# Editing a minibinder against a Vibrio N-acetyltransferase

A lone tryptophan sat among the many tyrosines and phenylalanines of the binding site on this target, an N-acetyltransferase from Vibrio. The binder facing it was a 65-residue protein with three strands and two helices.

Target sequence: MQDKRVKGVYSSYFQFNNERTLSTDVKSELFSSEFEGCSVFIDNTRKYDNQIIIHGVCTIGDLESHLGLYKHDFSPEISIEPQAITNELKAWLSSSEFVPAYEHEFLELRAVNYVAHEEVSEEVTVERWTHDNVDAFLTLLKTSGLECSDEIWDKKRSFYCTDTFRCYVAKINGEPCAWATSFV

Starting binder: MLYLIQLGGFGKPHLVLFVDDDDAAERLFQEFFLRVFRFVRRDGRDFFRDPDFLRRFQRFRFRRR

Backbone model:
């Protein structure tokens, strides 16, 4: 069963992510709302980050009304949790020209259930980087194919390696090679 | 407090993890990374095996043509 707090933190991160993104320096104009079993995210400054998430039962008419809030070039991705799938919804998706794109897997850990299984390797270390390391963190991100201009980075670097957006770096024999970020 | 964790470099584009303890977030990243590291060293097909203590849920994504 999904933790009830997941919806709230996802919504907060959606807003934060639109602000901290390295793909543009245009100021985010996110509007978010809920209706029935759905969460709605609209940002007319973000072509690819618009989303309607269907968590539970919602009416097709209300879905159509909310879909109409998006401009043509800002059509949302429709995300459906398995428990909300119905034949009516599938038919509506098809008739509205939505096609399957991918599945997005989410994992939940309650700390009380955590059981350590793996031994620590002497070759592998993980550490939290601070803001003093923030420019090196961008270099690490670029090894994964990220493109980011100096101008955008100058505006965005303050979001990274902070108390609210923590950046963890994995190293093999002292060499950074992977990362994770956590949002609070 | 619930932490949203996004993992990079694991071959899954958006593995999102929700954790209710900050120390668990760092340790879990270490466990996932170590499993990826061992998988690459063994040249295996299975990217990694998720621990039993994780709960999963999915969202099916649809895009307009």
């Amino acid at each position: 069963m999904q933790d009830k707090r997941v919806k709230g933190v996802y919504s907060s991160y959606f807003q934060f992510n639109n602000e901290r993104t390295l793909s543009t320096d245009v100021k985010s104009e996110l509007f978010s709302s809920e209706f029935e079993g759905c969460s709605v995210f609209i940002d007319n400054t973000r072509k690819y980050d618009n989303q309607i998430i269907i968590h539970g039962v919602c009416t097709i008419g209300d879905l159509e009304s909310h879909l109409g809030l998006y401009k043509h070039d800002f059509s949302p991705e429709i995300s459906i949790e398995p428990q909300a799938i119905t034949n009516e919804l599938k038919a509506w998706l098809s008739s509205s020209e939505f096609v399957p794109a991918y599945e997005h897997e989410f994992l939940e850990l309650r700390a009380v259930n955590y059981v350590a299984h793996e031994e620590v390797s002497e070759e592998v270390t993980v550490e939290r980087w601070t803001h003093d390391n923030v420019d090196a963190f961008l270099t690490l991100l670029k090894t994964s194919g990220l493109e980011c201009s100096d101008e955008i980075w100058d505006k965005k670097r303050s979001f990274y390696c902070t108390d609210t957006f923590r950046c963890y770096v994995a190293k093999i024999n002292g060499e950074p090679c992977a990362w994770a970020t956590s949002f609070v | 407090m619930l932490y949203l964790i996004q993992l990079g470099g694991f071959g899954k584009p958006h593995l999102v993890l929700f954790v209710d303890d900050d120390d668990a977030a760092e340790r879990l990243f270490q466990e996932f990374f170590l499993r990826v590291f061992r998988f690459v060293r063994r040249d295996g097909r299975d990217f990694f095996r998720d621990p039993d203590f994780l709960r999963r849920f999915q969202r099916f994504r649809f895009r307009r043509r």

Nothing was measured in a laboratory: structures and outcomes alike were computed. Each mutant was built on the running best, and its edits were carried forward only if it outperformed that design.

## Y3W, F18M and E31V

The binder's first-strand Tyr3 rested on target Val184, and helical Glu31 skimmed the target's Tyr114 loop. Second-strand Phe18 lay against target Val6, Val9 and Phe106, with backbone hydrogen bonds to Leu107 and Leu109.

The trio was worth a look, because it hardly moved predicted binding. Trp3 additionally reached target Arg166, Tyr168 and Ser182, and Val31 met target Tyr114, but Met18 kept only glancing contacts. Gains and losses may have cancelled.

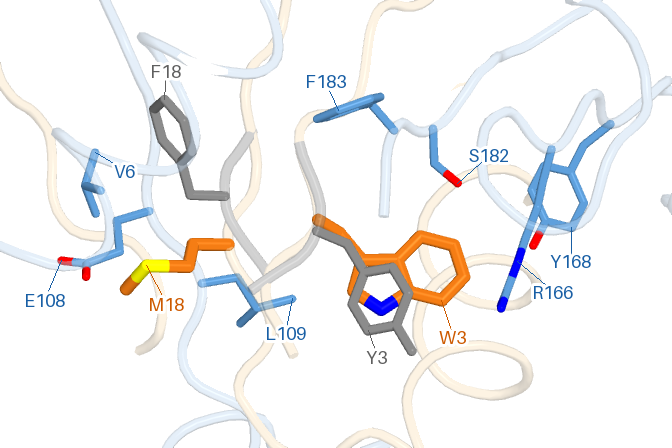
F18M and Y3W near target Val6, Leu109, Arg166 and Tyr168, with old side chains gray, new ones orange and target residues blue. Only one of the repeated predictions is pictured each time, with dashes for its possible hydrogen bonds; the text follows the consensus of the predictions, so the two can differ.

## R27K, F57H and F60L

The binder's helical Arg27 leaned on target Tyr114. In its third strand, Phe57 touched target Gln2 and Phe106, and Phe60 touched target Pro82, Ile85 and Glu103.

In modelled binding, these edits left the mutant on par with the running best. Lys27 kept its contact, His57 traded target Gln2 for a hydrogen bond to Glu108, and Leu60 lost target Pro82. Both strand positions retained their backbone pairing, which probably made smaller side chains tolerable.

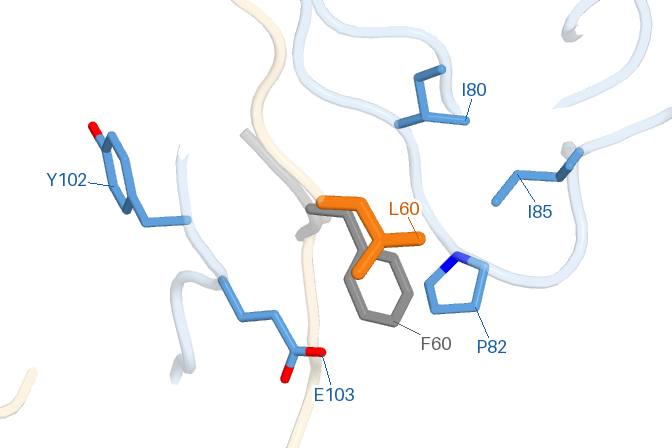
F60L beside target Ile80, Pro82, Ile85 and Glu103.

## G8H

Gly8, in the binder's first strand, paired with the backbone of the site's tryptophan, Trp179.

With G8H installed, the design was expected to prove a roughly equivalent binder. His8 kept the pairing and rested against the tryptophan, while binder Leu7 lost target Ala180, perhaps an even exchange.

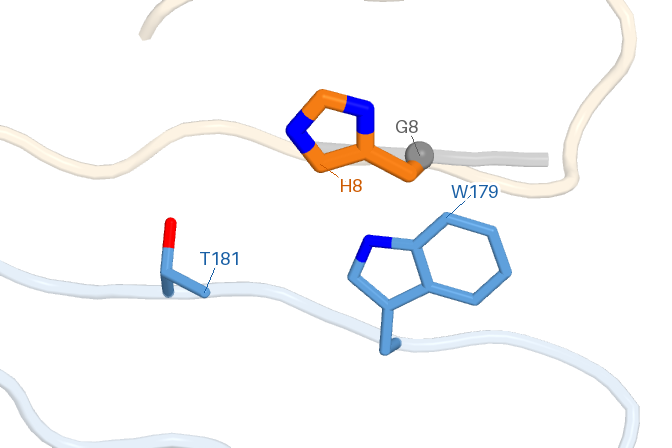
G8H with target Trp179 and Thr181.

## D22E

Asp22, in the binder's first helix, formed a salt bridge with target Arg166.

Calculations indicated that D22E was about neutral toward complex formation. Glutamate carried the same charge on a longer side chain and preserved the bridge, which likely explained the tolerance despite contact shifts elsewhere.

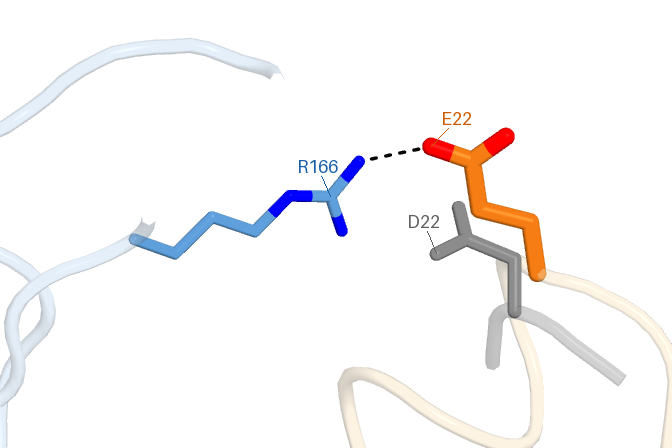
D22E and target Arg166, with the old binder overlaid on the new pose.

## F33H, R35K and F62H

In the binder's first helix, Phe33 nestled among target Val124, Ala170, Ile172, Cys177 and Ala178, while Arg35 grazed target His117. Third-strand Phe62 sat against target Ile80, Leu93, Phe98, Val99 and Pro100.

This mutant's affinity was estimated to be lower than that of the running best. It could not be placed reliably on the target, so its contacts were unknown. Polar histidines plausibly suited the two hydrophobic patches poorly, although no edit was isolated.

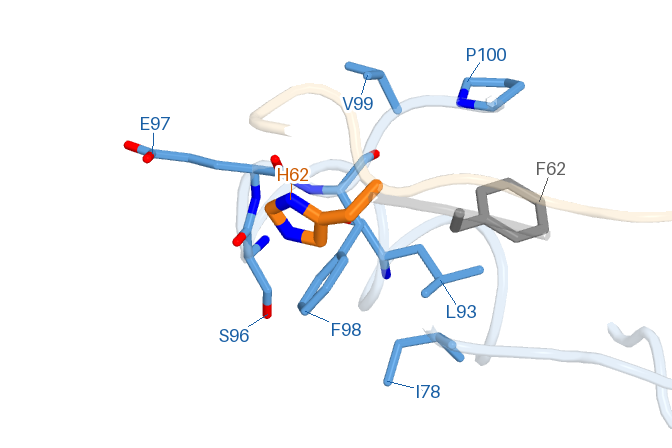
F62H laid onto the earlier design's pose, near target Leu93, Phe98, Val99 and Pro100.

## Q6E, P51R and F57M

The binder's first-strand Gln6 hydrogen-bonded to target Tyr13, and loop residue Pro51 had no lasting partner. Binder Phe57 touched target Gln2 and Phe106.

Carrying these edits, the mutant was predicted to be a stronger binder, and it became the running best. Glu6 kept its hydrogen bond and also pressed against target Tyr13. Met57 lay on target Phe106 and Glu108, Arg51 found no steady partner, and binder Gln58 gained target Pro82. A closer fit along either strand may have helped, but the credit could not be divided.

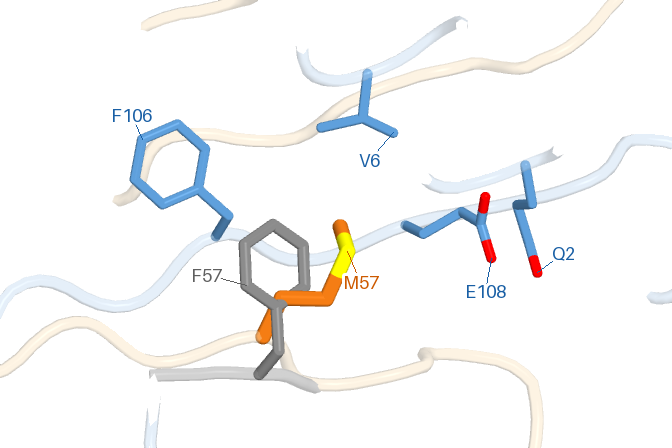
F57M among target Gln2, Val6, Phe106 and Glu108.

## I5L

Ile5, in the binder's first strand, rested on target Ser182.

I5L merited a look, because it left computed binding essentially unchanged. Leucine met the same serine, suggesting that side-chain branching mattered little here.

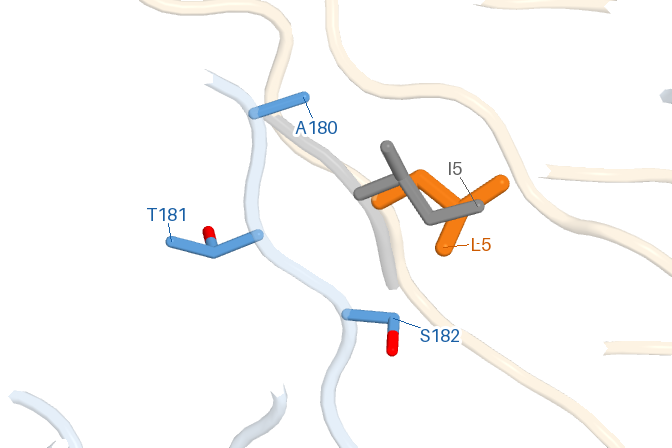
I5L alongside target Ala180, Thr181 and Ser182.

## G9F, F62E and R63I

The binder's loop residue Gly9 brushed target Cys177 through Trp179. Binder Phe62 occupied the hydrophobic patch around target Leu93 and Phe98, and its neighbor Arg63 formed a salt bridge with target Glu77.

In predicted binding, this combination was inferior to the running best. No dependable bound arrangement emerged. Putting a carboxylate among nonpolar groups was probably costly, and isoleucine could not have preserved the salt bridge, though the bulk of Phe9 might also have interfered.

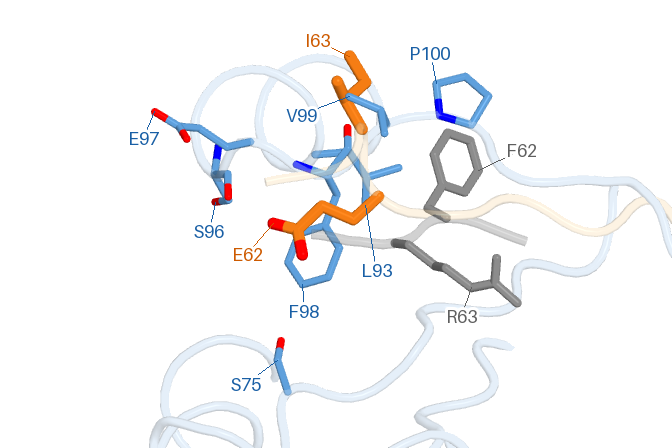
F62E and R63I laid onto the earlier design's pose, near target Leu93, Glu97, Phe98 and Val99.

## F18L, F53Q and R65A

In the running best, binder Phe18 touched only target Leu109. The binder's loop residue Phe53 covered target Leu109, Asn113 and Tyr114, and its terminal Arg65 lay on target Val99.

With these edits installed, the design was expected to prove an inferior binder. Leu18 scarcely reached target Leu109. Gln53 kept that leucine and bonded to the backbone of target Val115, but lost Asn113 and Tyr114. Ala65 retained only its backbone bond to target Glu97. Thinner packing at all three positions was a plausible cause.

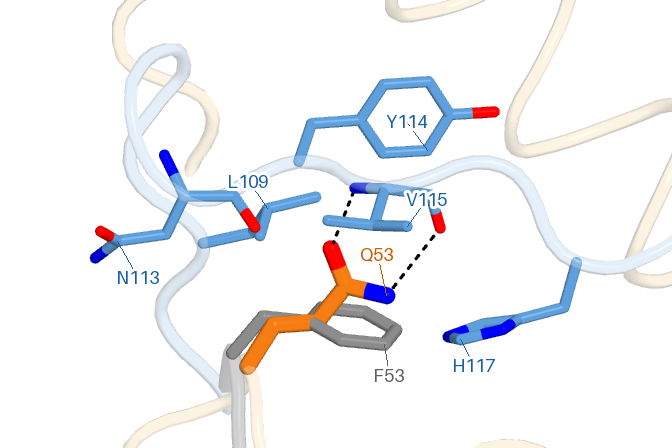
F53Q near target Leu109, Asn113, Tyr114 and Val115.

## G8D, F10Y and F48L

Binder Gly8 paired with target Trp179, and loop residue Phe10 lightly touched target Ala178. Phe48, in the binder's second helix, leaned on target Leu107.

Calculations indicated that these edits disfavored complex formation. Neither Asp8 nor Tyr10 held a contact, and Leu48 hardly reached its partner. Binder Met1, Leu4 and Glu6 also lost packing, suggesting that the first strand had loosened. Since histidine had been tolerated at position 8, simply losing glycine was an unlikely explanation.

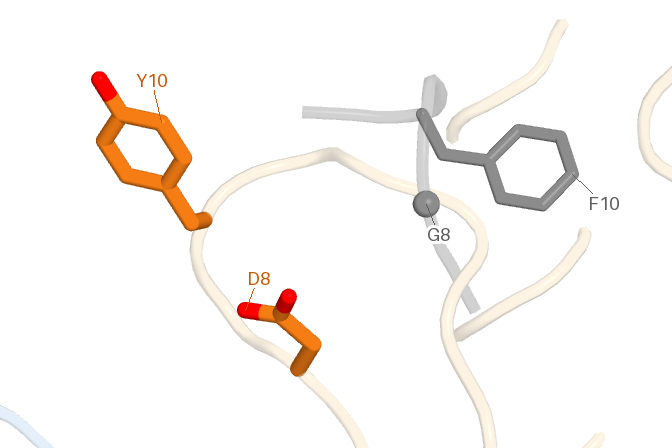
G8D and F10Y, with the old binder overlaid on the new pose and no target residue near enough to draw.

## L15K, L17F and F62A

In the binder's second strand, Leu15 touched target Phe106 and Leu17 touched target Val6, and both paired with the backbone of target Leu107. Binder Phe62 still filled its hydrophobic patch.

The mutant's affinity was estimated to fall below that of the running best. Lys15 formed a salt bridge with target Glu105 and Phe17 rested on target Leu107, but both lost their backbone bonds. Ala62 kept its backbone pairing yet packed against target Phe98 alone. Either the disturbed strand or the vacated patch could have been responsible.

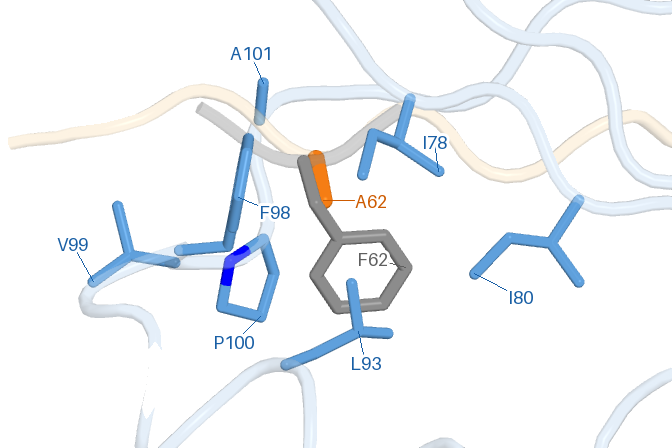
F62A amid target Ile78, Ile80, Leu93, Phe98 and Pro100.

## F32N, R42K and F48L

The binder's helical Phe32 and Phe48 covered target Leu109 and Leu107, respectively. Its loop residue Arg42 formed a salt bridge with target Glu119.

Carrying these edits, the mutant was predicted to be a weaker binder than the running best. Asn32 exchanged its packing for a hydrogen bond to target Tyr114, Lys42 lost the bridge, and Leu48 kept its contact. Binder Phe37 also left target Val124 and Ile172, so the first helix may have been seated less well.

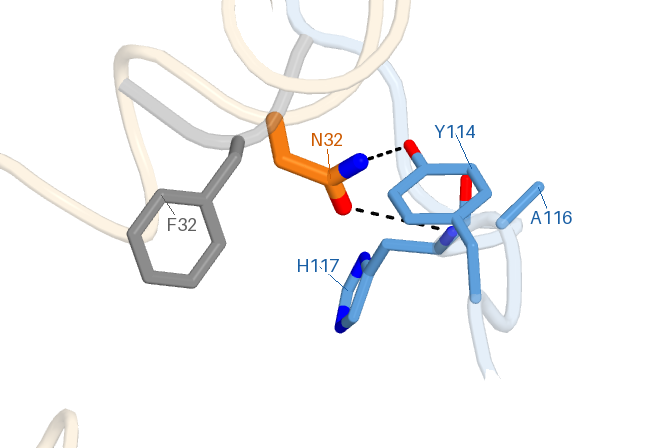
F32N near target Tyr114, Ala116 and His117, with the old binder overlaid on the new pose.

## M1L

Met1, at the binder's amino terminus, lay against target Val184.

M1L was instructive because predicted binding stayed about the same. Leucine kept the contact, so either nonpolar side chain apparently sufficed.

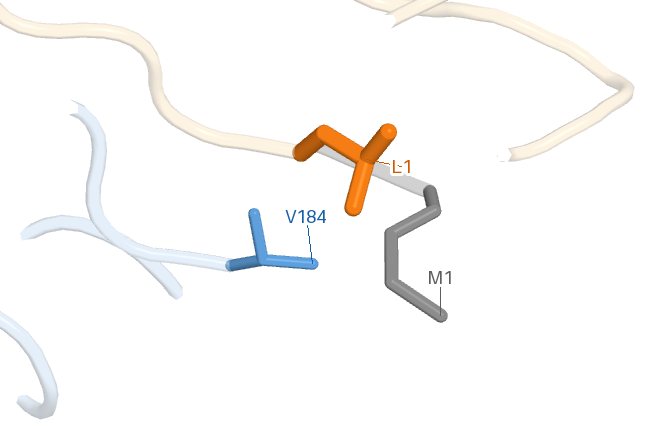
M1L next to target Val184.

## A24V

Ala24, in the binder's first helix, made no persistent contact with the target.

In modelled binding, A24V made the mutant superior to the running best, and it was carried forward. Valine reached target Ala111 and Tyr114, probably filling space that alanine's methyl group could not. Farther away, binder His14 gained target Tyr102 and a backbone bond to Glu105. This lone edit earned the credit, though some of its benefit may have been indirect.

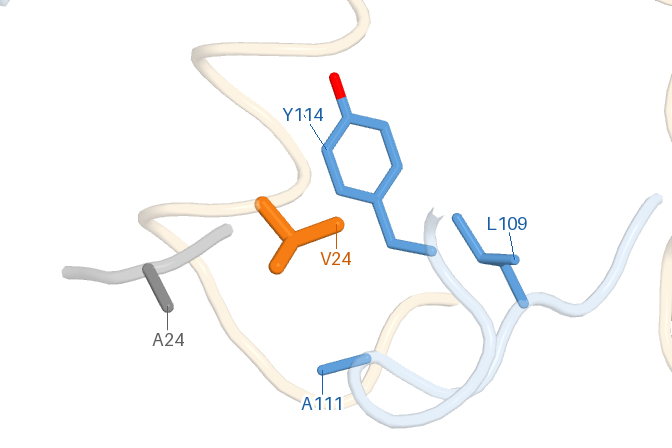
A24V near target Leu109, Ala111 and Tyr114, with the old binder overlaid on the new pose.

## H14K, D20E and R59N

In the binder's loops, His14 touched target Tyr102 and His104, while Asp20 touched target Arg110 and bonded to the Ala111 backbone. Third-strand Arg59 stretched across target Ile53, Ser79 and Phe106 and formed a salt bridge with Glu81.

With these edits installed, the design was expected to prove a far inferior binder. Lys14 lost target Tyr102. Glu20 gained salt bridges to target Arg5 and Arg110, but lost the Ala111 bond and approached the like-charged Glu108. The short, neutral Asn59 gave up its bridge along with target Ile53 and Ser79. These losses probably compounded, outweighing the new charge pairs.

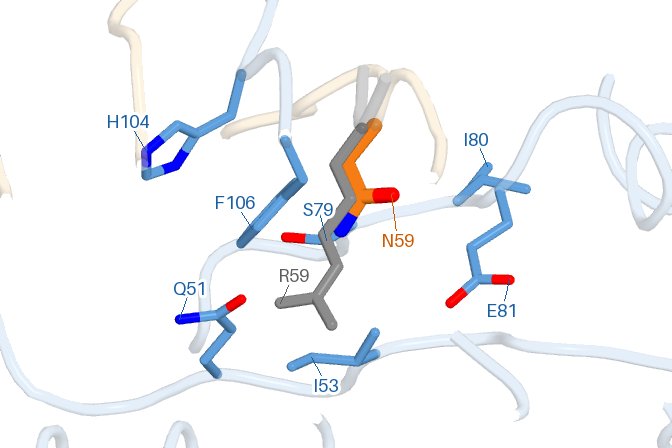
R59N among target Ile53, Ser79, Glu81 and Phe106.

## V16T, F53E and Q58P

The binder's second-strand Val16 lay on target His104 and Phe106. Its Phe53 now touched target Leu107 and Leu109, and third-strand Gln58 hydrogen-bonded to target Glu103.

Calculations indicated that these edits strongly favored complex formation, and the mutant became the running best. Thr16, shaped like valine but bearing a hydroxyl, preserved the strand pairing and added hydrogen bonding to target His104. Glu53 touched target Leu109 and Asn113 and hydrogen-bonded to His117, while Pro58 settled against target Pro82. Polar partners for both histidines and a stiffer backbone at the proline could each have contributed.

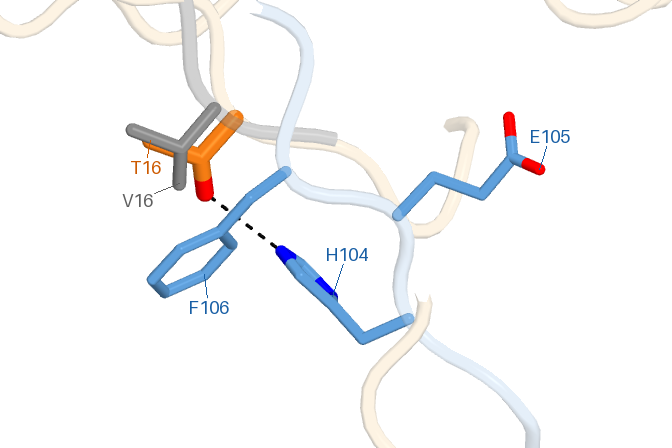
V16T beside target His104, Glu105 and Phe106.

## R38E, R59Q and F60L

The binder's helical Arg38 hydrogen-bonded to target Ser121 and formed a salt bridge with Glu123. Binder Arg59 bridged to target Glu81, and its neighbor Phe60 covered target Pro82, Ile85 and Glu103.

This mutant's affinity was estimated to be lower than that of the running best. Both bridges disappeared, although Glu38 kept its hydrogen bond, and Leu60 lost target Pro82. Because F60L had appeared in a neutral mutant earlier, removing positive charges opposite target glutamates seemed the likelier cause.

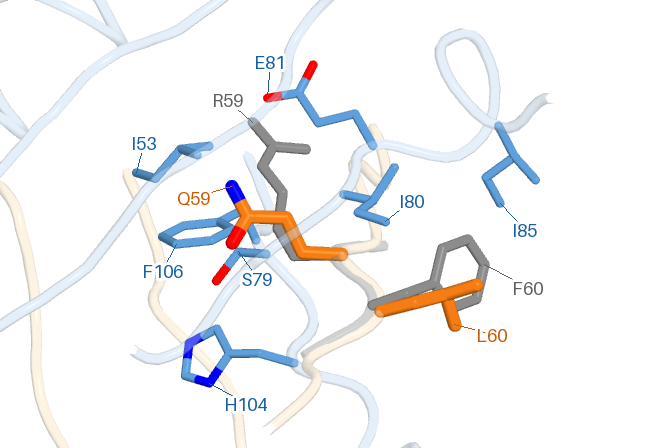
R59Q and F60L near target Ser79, Glu81, Ile85 and Phe106.

## The resulting binder and what the target favored

The best design overall carried Q6E, V16T, A24V, P51R, F53E, F57M and Q58P. It was predicted to bind far better than the starting binder, with a confidently modelled interface.

Final binder: MLYLIELGGFGKPHLTLFVDDDDVAERLFQEFFLRVFRFVRRDGRDFFRDRDELRRMPRFRFRRR

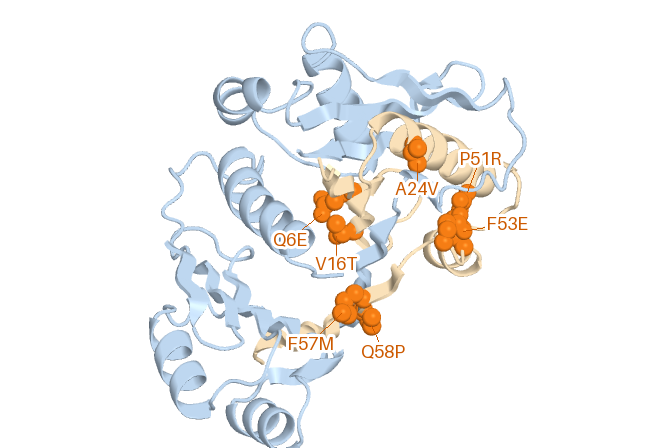
The whole final complex, with the target pale blue, the binder pale orange and side chains that differ from the start as orange spheres.

The predictions favored a binder whose three strands paired with the target's backbone: the first along target Trp179 to Phe183, the second along Glu105 to Leu109, and the third between the target strands bearing Ile80 and His104.

On that framework, they favored large hydrophobic side chains at binder position 62, facing target Leu93 and Phe98, and at positions 32, 33 and 37 of the first helix. Arginines at binder positions 38, 59 and 63 suited target Glu123, Glu81 and Glu77. Binder Thr16 and Glu53, hydrogen-bonding to target histidines, were favored together with Pro58, as was the combination of Glu6, Arg51 and Met57. Valine at binder position 24, against target Ala111 and Tyr114, was the only gain traced to a single edit, so the other preferences remained inferences.

Conservative edits at binder positions 1, 5 and 22 made little predicted difference. The predictions argued against polar or tiny residues at position 62, removing the arginines that faced target glutamates, and trading backbone pairing or snug packing for a new salt bridge.